Redesigning a nanobody against a dioxygenase ferredoxin

The target is the ferredoxin subunit of bifunctional 3-phenylpropionate/cinnamic acid dioxygenase: MLEVCALAELPAGERRTVAWEGTEIGVFNCDGEILAIEDVCTHDGASLGDGPLDTGACTVECPRHGALFDLRTGAALTLPAYIPVETFPVLVEDGQIKIEVE

The starting binder is a 124-residue nanobody: QVQLVESGGGLVQAGGSLRLSCAASGFKSRSRAMAWFRRAPGKEREFVAAISGRNGYTYYTDSVKGRFTISRDHAKNTVSLQMNSLRPEDTAVYYCARPRGLSIGYFGEFYDYWGQGTRVTVSA

Structure prediction before any mutation:
Amino acid sequence: MLEVCALAELPAGERRTVAWEGTEIGVFNCDGEILAIEDVCTHDGASLGDGPLDTGACTVECPRHGALFDLRTGAALTLPAYIPVETFPVLVEDGQIKIEVE
Amino acid sequence: QVQLVESGGGLVQAGGSLRLSCAASGFKSRSRAMAWFRRAPGKEREFVAAISGRNGYTYYTDSVKGRFTISRDHAKNTVSLQMNSLRPEDTAVYYCARPRGLSIGYFGEFYDYWGQGTRVTVSA
């Protein structure tokens, strides 16, 4: 398990990026649901970084070409991407957010 | 340091089969994604097949679907490409590639680590 942060440190609508073995994982509080995906657009390899988060749909938009990804499933919802990003199981334990990386 | 070494290339008649192998070293995790690309003479490098890191989902370019099978051996940290029903247009240098993470993409710029390539020639 990879430690992320305290749950109190990630309010609804916020995100955080953690590094793991040469890649980055985006962790999102989508209206109380904590979700984790690899921080990469499968279209061009760009970071999803500061891309728009839609907490109603639980999607993030790639800032370079606008591909949308579902935070729950990793699915590419719009072109130009059509390959899912990898997702990571999230555990909230004793007020701490952890992710399963292996 | 990360190293990728391809093997299994050679000369084969159309309709024949080859199995390519890619051995990876230098990664801490054996769950990394892996992909095969190829470069035909006079052409740009193109995506062939990939396998994702966590779920092991496989992806193929349309021209090889049903003929090629990508697979991974986590214990040996290797990826194979079984190529059946080979055609002359499959003639290329085949490269294995690995992204930094678990996700895959169709463009070469998505991948940070590349092997030196193995030549496949399919004669009529």

The site on the target mixes acidic residues, including E21, E38 and E86, with nonpolar surface from W20, V40, Y82, I83 and F88. All three of the nanobody's binding loops, CDR1 to CDR3, reach it. Numbering runs sequentially along each chain and follows no antibody scheme.

Every structure and every shift in binding here is a computed prediction, unchecked by experiment. Each design is built on and compared with the working design, the best so far, and its swaps carry forward only if it ranks higher.

1. What does S29->F + S52->T + S103->E do? In the starting binder, the S29 backbone hydrogen-bonds to target E21, S52 grazes target E86, and S103 hydrogen-bonds to target E38 and the E86 backbone. The design ranks far lower. No reliable bound structure emerges, so there are no new contacts to read. A glutamate placed among target acids is a plausible culprit, though the other swaps may contribute.

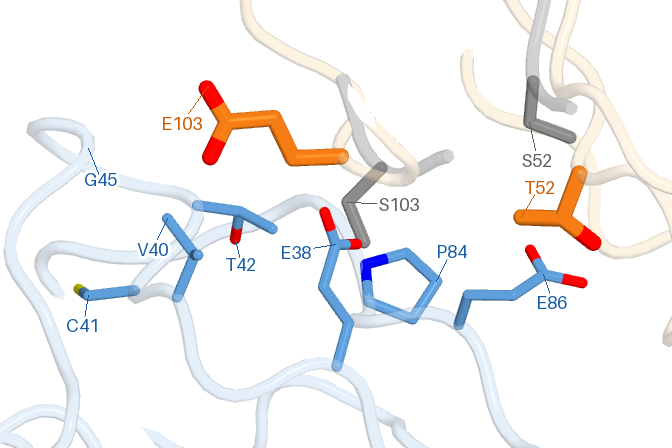
S103->E and S52->T, with old side chains gray and new ones orange, beside target residues including E38 and E86 in blue. Only one of the repeated predictions is pictured each time, with dashes for its possible hydrogen bonds; the discussion ignores those that don't recur across predictions.

2. How about G53->N + R100->N + G101->N? The old contacts are all faint: G53 with target E86, R100 with target E21 through T23, and G101 with target T23 and E38. Computed binding goes down. N101 hydrogen-bonds to target T23 and rests against E38, while N100 stays peripheral and N53 finds no lasting partner. Losing flexible glycines may cost more than the new contacts return.

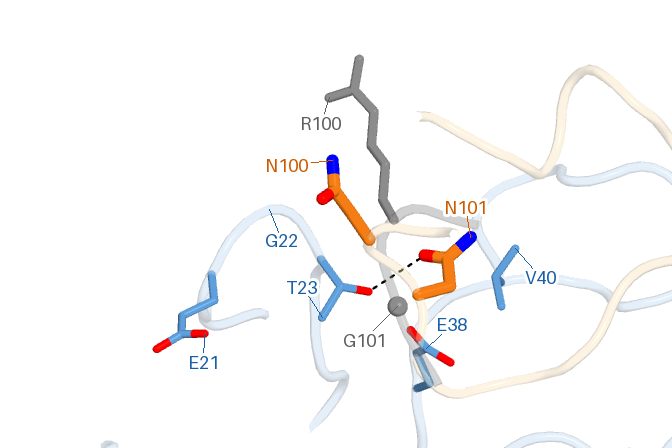
R100->N and G101->N near target E21, G22, T23 and E38.

3. Does S31->T matter, at a CDR1 serine that only skims target E102? Predicted binding is essentially unchanged, and the serine stays. Threonine makes the same glancing contact, so its extra methyl group seems to find little to do.

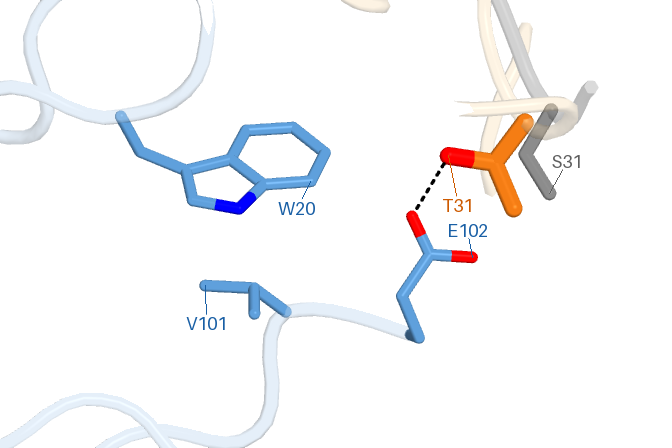
S31->T beside target W20, V101 and E102.

4. What comes of Y106->A, where a CDR3 tyrosine lies against target Y82 and I83? This ranks higher and becomes the working design. Alanine hardly reaches target I83, and binder Y59 leaves target P84, but binder S52, G53 and N55 all engage target E86. Removing a large, rigid ring may let CDR2 settle closer.

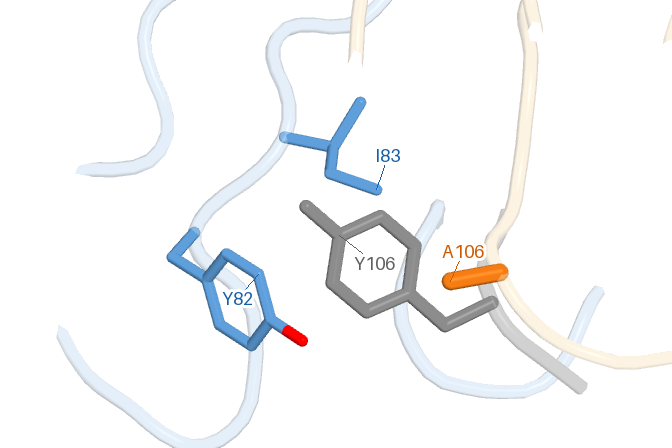
Y106->A beside target Y82 and I83.

5. How does G53->Y + R54->L + G101->Y fare? G53 and R54 make backbone hydrogen bonds to target E86, and R54 also lies along target F88 and P89 and forms a salt bridge with target E100. G101 brushes target T23 and E38. Predicted binding is reduced. Those backbone bonds survive and Y101 meets target E38 and V40, but L54 gives up the salt bridge and target P89. Losing a positive charge beside an acidic surface may be part of the cost.

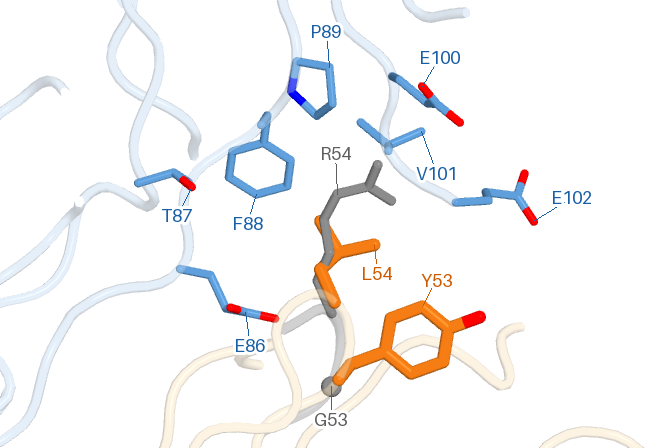
R54->L and G53->Y near target E86, F88, P89 and E100.

6. What happens with I104->P + F107->R? In CDR3, I104 rests on target I83, and F107 on target H43 and D44. The design ranks lower. Proline keeps the contact with target I83, but arginine only grazes the old ring's partners and forms no salt bridge. Lost aromatic packing or a more constrained loop could be responsible.

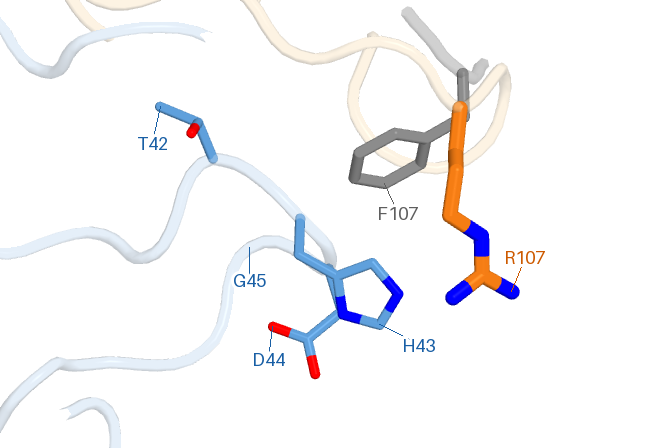
F107->R beside target T42, H43, D44 and G45.

7. Where does R32->K + G105->M lead? R32 holds target E21 through a salt bridge and a hydrogen bond to its backbone, while G105 scarcely reaches target T42 and I83. Computed binding goes up, and both swaps are kept. K32 loses the salt bridge but retains the hydrogen bond and adds contact with target W20. M105 settles against target T42, while binder F107 leaves target H43 and D44. The new packing plausibly outweighs the losses, though neither swap is tested alone.

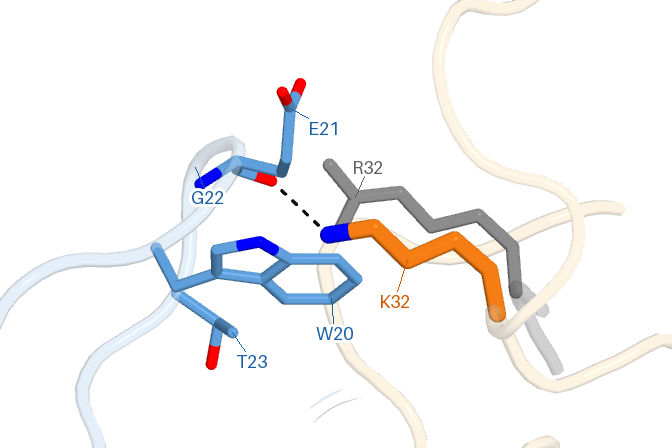
R32->K near target W20, E21, G22 and T23.

8. What about K32->N + N55->M + A106->L? K32 touches target W20 and E21, N55 hydrogen-bonds to target E86 and T87, and A106 sits at the fringe of target Y82 and I83. Predicted binding is improved, making this the working design. N32 largely withdraws. M55 keeps a backbone bond to target E86 and stretches across P84 and T87, while L106 covers target Y82 and I83. Burying more nonpolar surface probably repays the lost hydrogen bonds, but the credit cannot be divided.

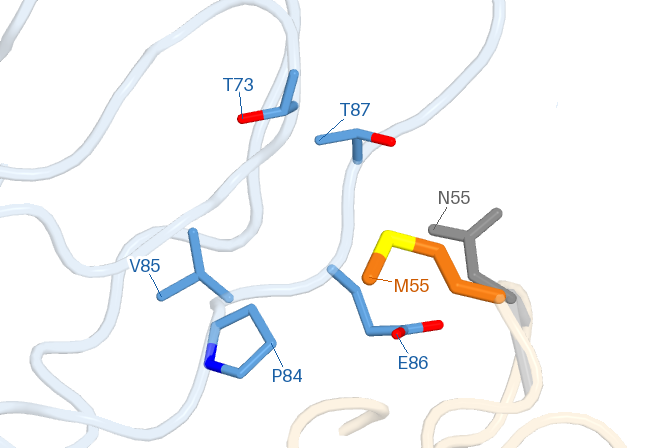
N55->M beside target P84, E86 and T87.

9. What is the effect of G101->P, at a glycine just within reach of target T23 and E38? The design ranks far lower. Proline also makes only faint contact, while binder S29 and S31 lose interactions with target E102, and binder R54 leaves target P89. CDR3 may need a backbone shape here that glycine allows and proline resists.

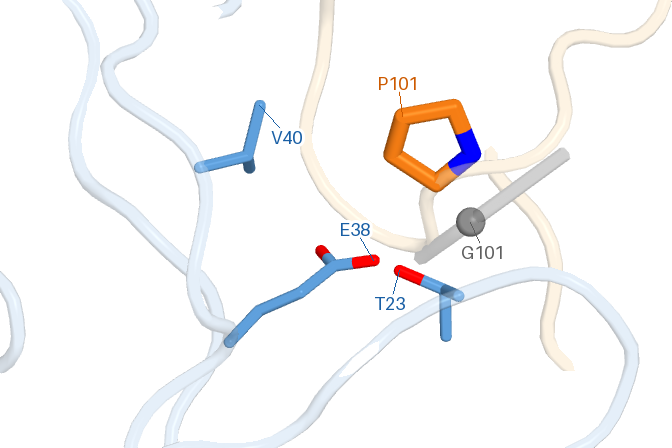
G101->P near target T23, E38 and V40.

10. How does S103->G + I104->F compare? S103 hydrogen-bonds to target E38 and the E86 backbone, and I104 leans on target I83. Computed binding drops sharply. F104 still meets target I83, but G103 keeps only the backbone bond to target E38. The missing serine hydroxyl is a likely cause, although the bulkier neighbor may also hurt.

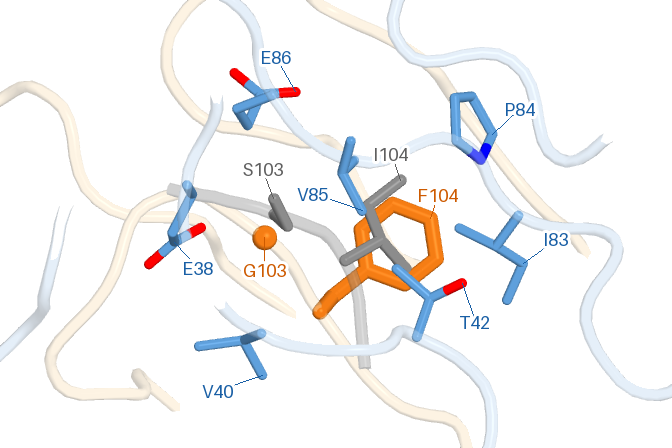
S103->G and I104->F near target E38, I83 and E86.

11. Does F110->Y change anything, given that this ring lies on target D44 and G45? The ranking is about level, so phenylalanine remains. Tyrosine leaves those partners and skims target E38 and V40. Binder F107 and M105 pick up target D44 and G45 respectively, which may compensate.

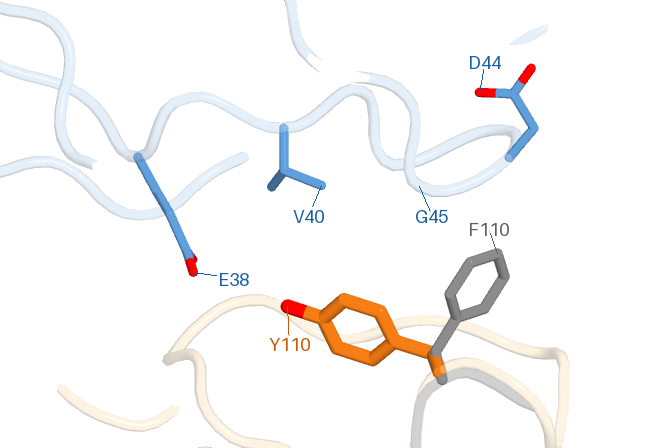
F110->Y with target E38, V40, D44 and G45.

12. What follows from S52->R + G101->H + L106->V? S52 hydrogen-bonds to target E86, G101 lightly meets target T23 and E38, and L106 covers target Y82 and I83. Predicted binding is greatly reduced. R52 gains a salt bridge to target E86 and H101 presses on target E38 and V40, yet V106 loses target Y82, and CDR1 loses its bonds to target E102. The larger residues may shift the binder in a way that a salt bridge cannot repay.

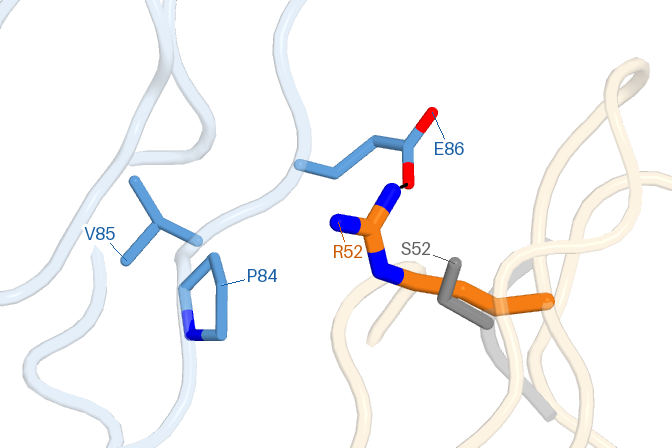
S52->R beside target P84, V85 and E86.

13. And Y59->W + M105->H? Y59 sits against target Y82 and I83, and M105 against target V40 and T42. This pair ranks lower. Tryptophan keeps the tyrosine's partners, but histidine loses target T42, and binder M55 and Y57 slip from target T87 and I83. A polar ring may fit less well than flexible methionine, or tryptophan may disturb its CDR2 neighbors.

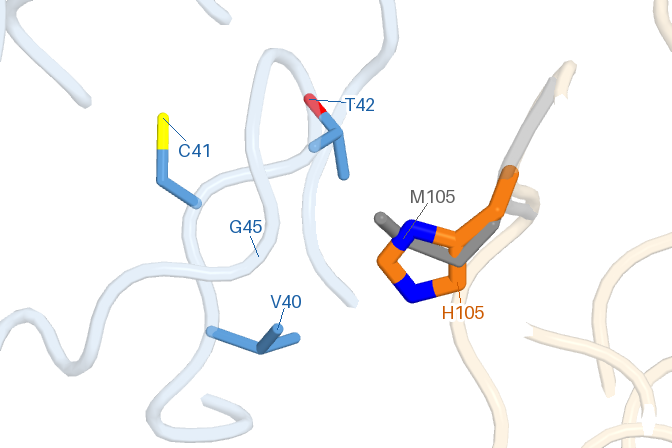
M105->H near target V40, C41, T42 and G45.

14. What does M55->N + I104->L + L106->G bring? M55 spans target P84, E86 and T87, I104 touches target I83, and L106 meets target Y82 and I83. Computed binding falls steeply. N55 recovers its side-chain hydrogen bonds to target E86 and T87, and L104 stays on target I83, but G106 has no stable contact. This suggests that nonpolar coverage of this patch is worth more than the regained polar bonds.

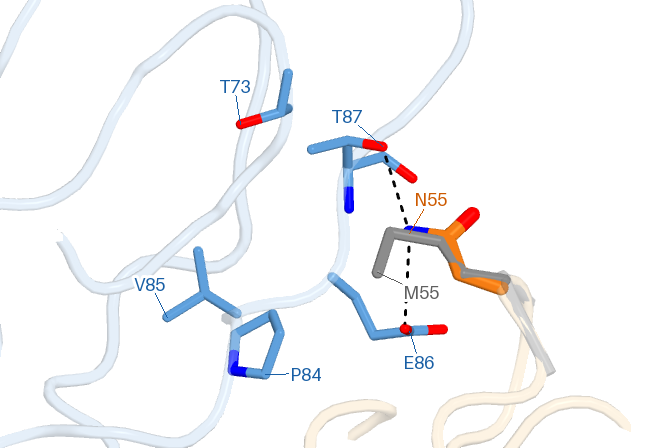
M55->N beside target P84, E86 and T87.

15. How does R54->H + L102->F turn out? The R54 side chain runs along target F88, P89 and E100, while L102 nestles among target W20, E86 and F88. Predicted binding is reduced. F102 keeps those partners and extends to target T23, E38 and V101, but H54 loses target F88 and E100. Arginine's reach may be missed, or phenylalanine may crowd a space that leucine already fills.

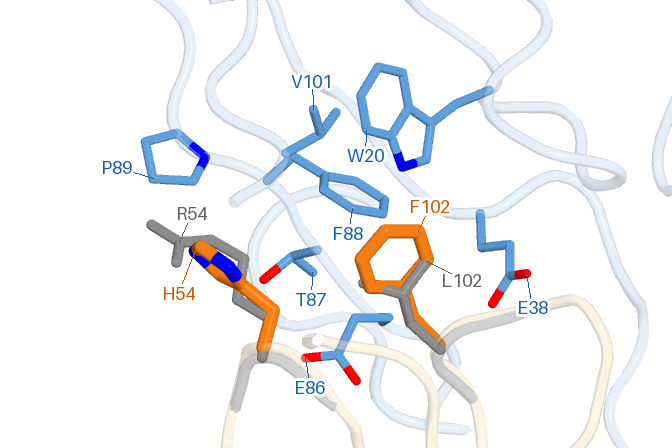
L102->F and R54->H with target W20, E38, E86, F88 and P89.

16. What of S52->Y alone, replacing a serine that hydrogen-bonds to target E86? It ranks far lower, and the binder cannot be placed with any certainty. There are no contacts to explain the result, but tight space would fit: the designs with threonine or arginine here also fall a long way.

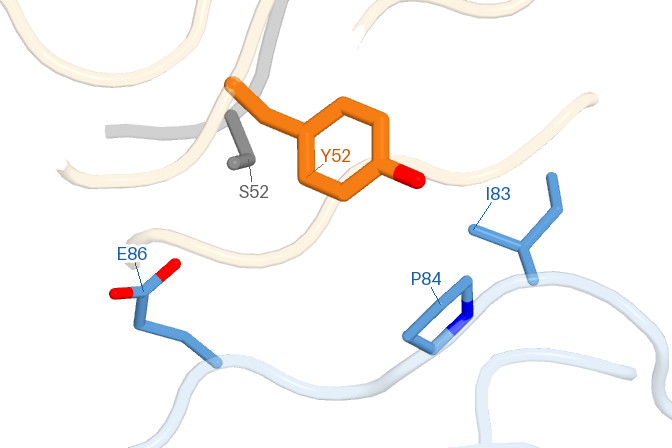
S52->Y near target I83, P84 and E86.

17. Does R100->L make a difference, where arginine rests against target G22? Computed binding holds roughly steady, and the working design keeps arginine. Leucine makes the same contact, suggesting that charge matters little at this position.

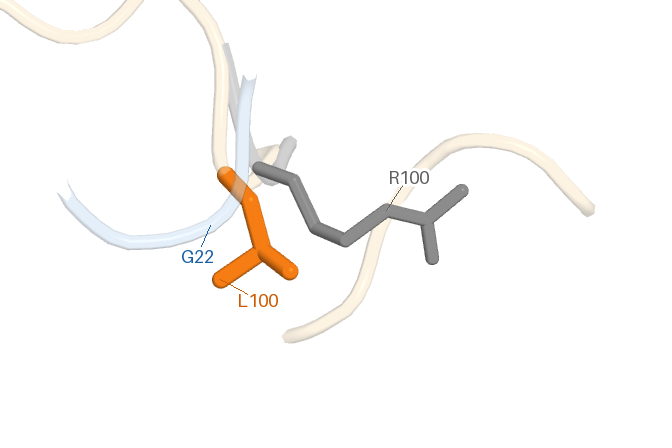
R100->L beside target G22.

18. What results from M105->F + L106->V? M105 lies over target V40 and T42, and L106 over target Y82 and I83. The design ranks lower. F105 keeps its partners and adds target G45, but V106 only brushes its own, and binder Y57 loses target I83. Valine is probably too short, although it is never tried alone.

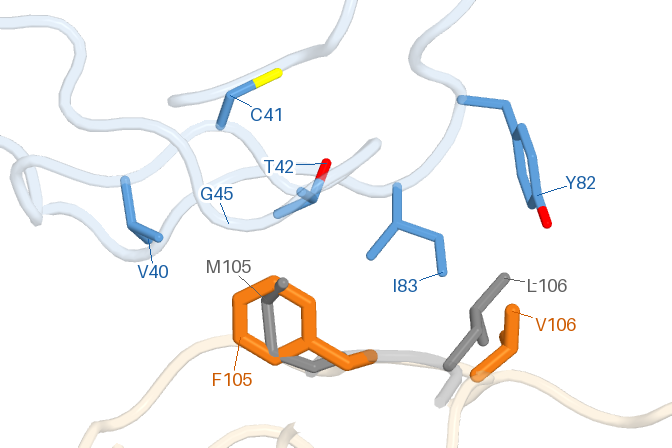
M105->F and L106->V with target V40, T42, G45, Y82 and I83.

The best overall is design 8, which ranks far above the start and has a confidently predicted interface. Its net changes are R32->N + N55->M + G105->M + Y106->L.

Its sequence is: QVQLVESGGGLVQAGGSLRLSCAASGFKSRSNAMAWFRRAPGKEREFVAAISGRMGYTYYTDSVKGRFTISRDHAKNTVSLQMNSLRPEDTAVYYCARPRGLSIMLFGEFYDYWGQGTRVTVSA

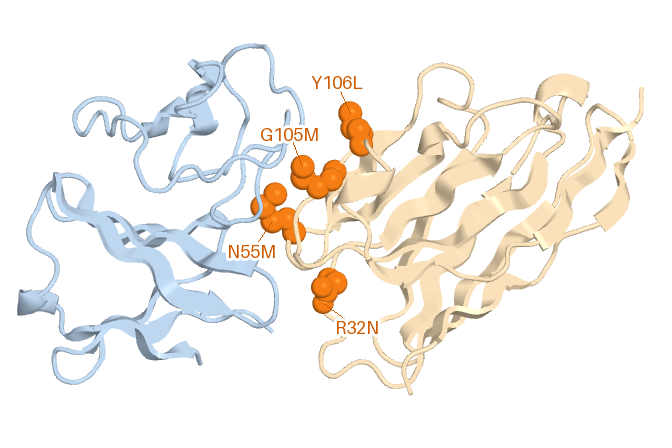
The whole final complex, with the target pale blue, the binder pale orange and side chains that differ from the start as orange spheres.

So what does this target want from a binder? The predictions favor a CDR3 that anchors itself with hydrogen bonds and surrounds them with nonpolar packing. Binder L102 sits among target W20, E86 and F88, while the small hydroxyl of binder S103 links target E38 to the E86 backbone. Binder I104 and L106 cover the target's Y82 and I83 patch, and flexible M105 lies over target V40 and T42. At binder position 106, leucine seems a good compromise: tyrosine ranks below alanine, and designs that shorten leucine to valine or glycine also lose ground.

In CDR2, the predictions favor a small serine at 52 facing target E86, a long arginine at 54 reaching target F88, P89 and E100, and methionine at 55 across target P84 and T87. Binder Y57 and Y59 add aromatic contact around target I83, and the CDR1 serines at 29 and 31 hydrogen-bond to target E102. Many of these preferences rest on combined swaps and remain tentative. Binder positions 31, 100 and 110 each tolerate the swap tried there alone.

The clearest things to avoid, by these predictions, are bulk at binder position 52 and proline at 101. Every design that replaces binder G101 or S103 ranks lower, even when the newcomer at 101 touches more of the target. An added contact seems to help only when the surrounding loops can accommodate it.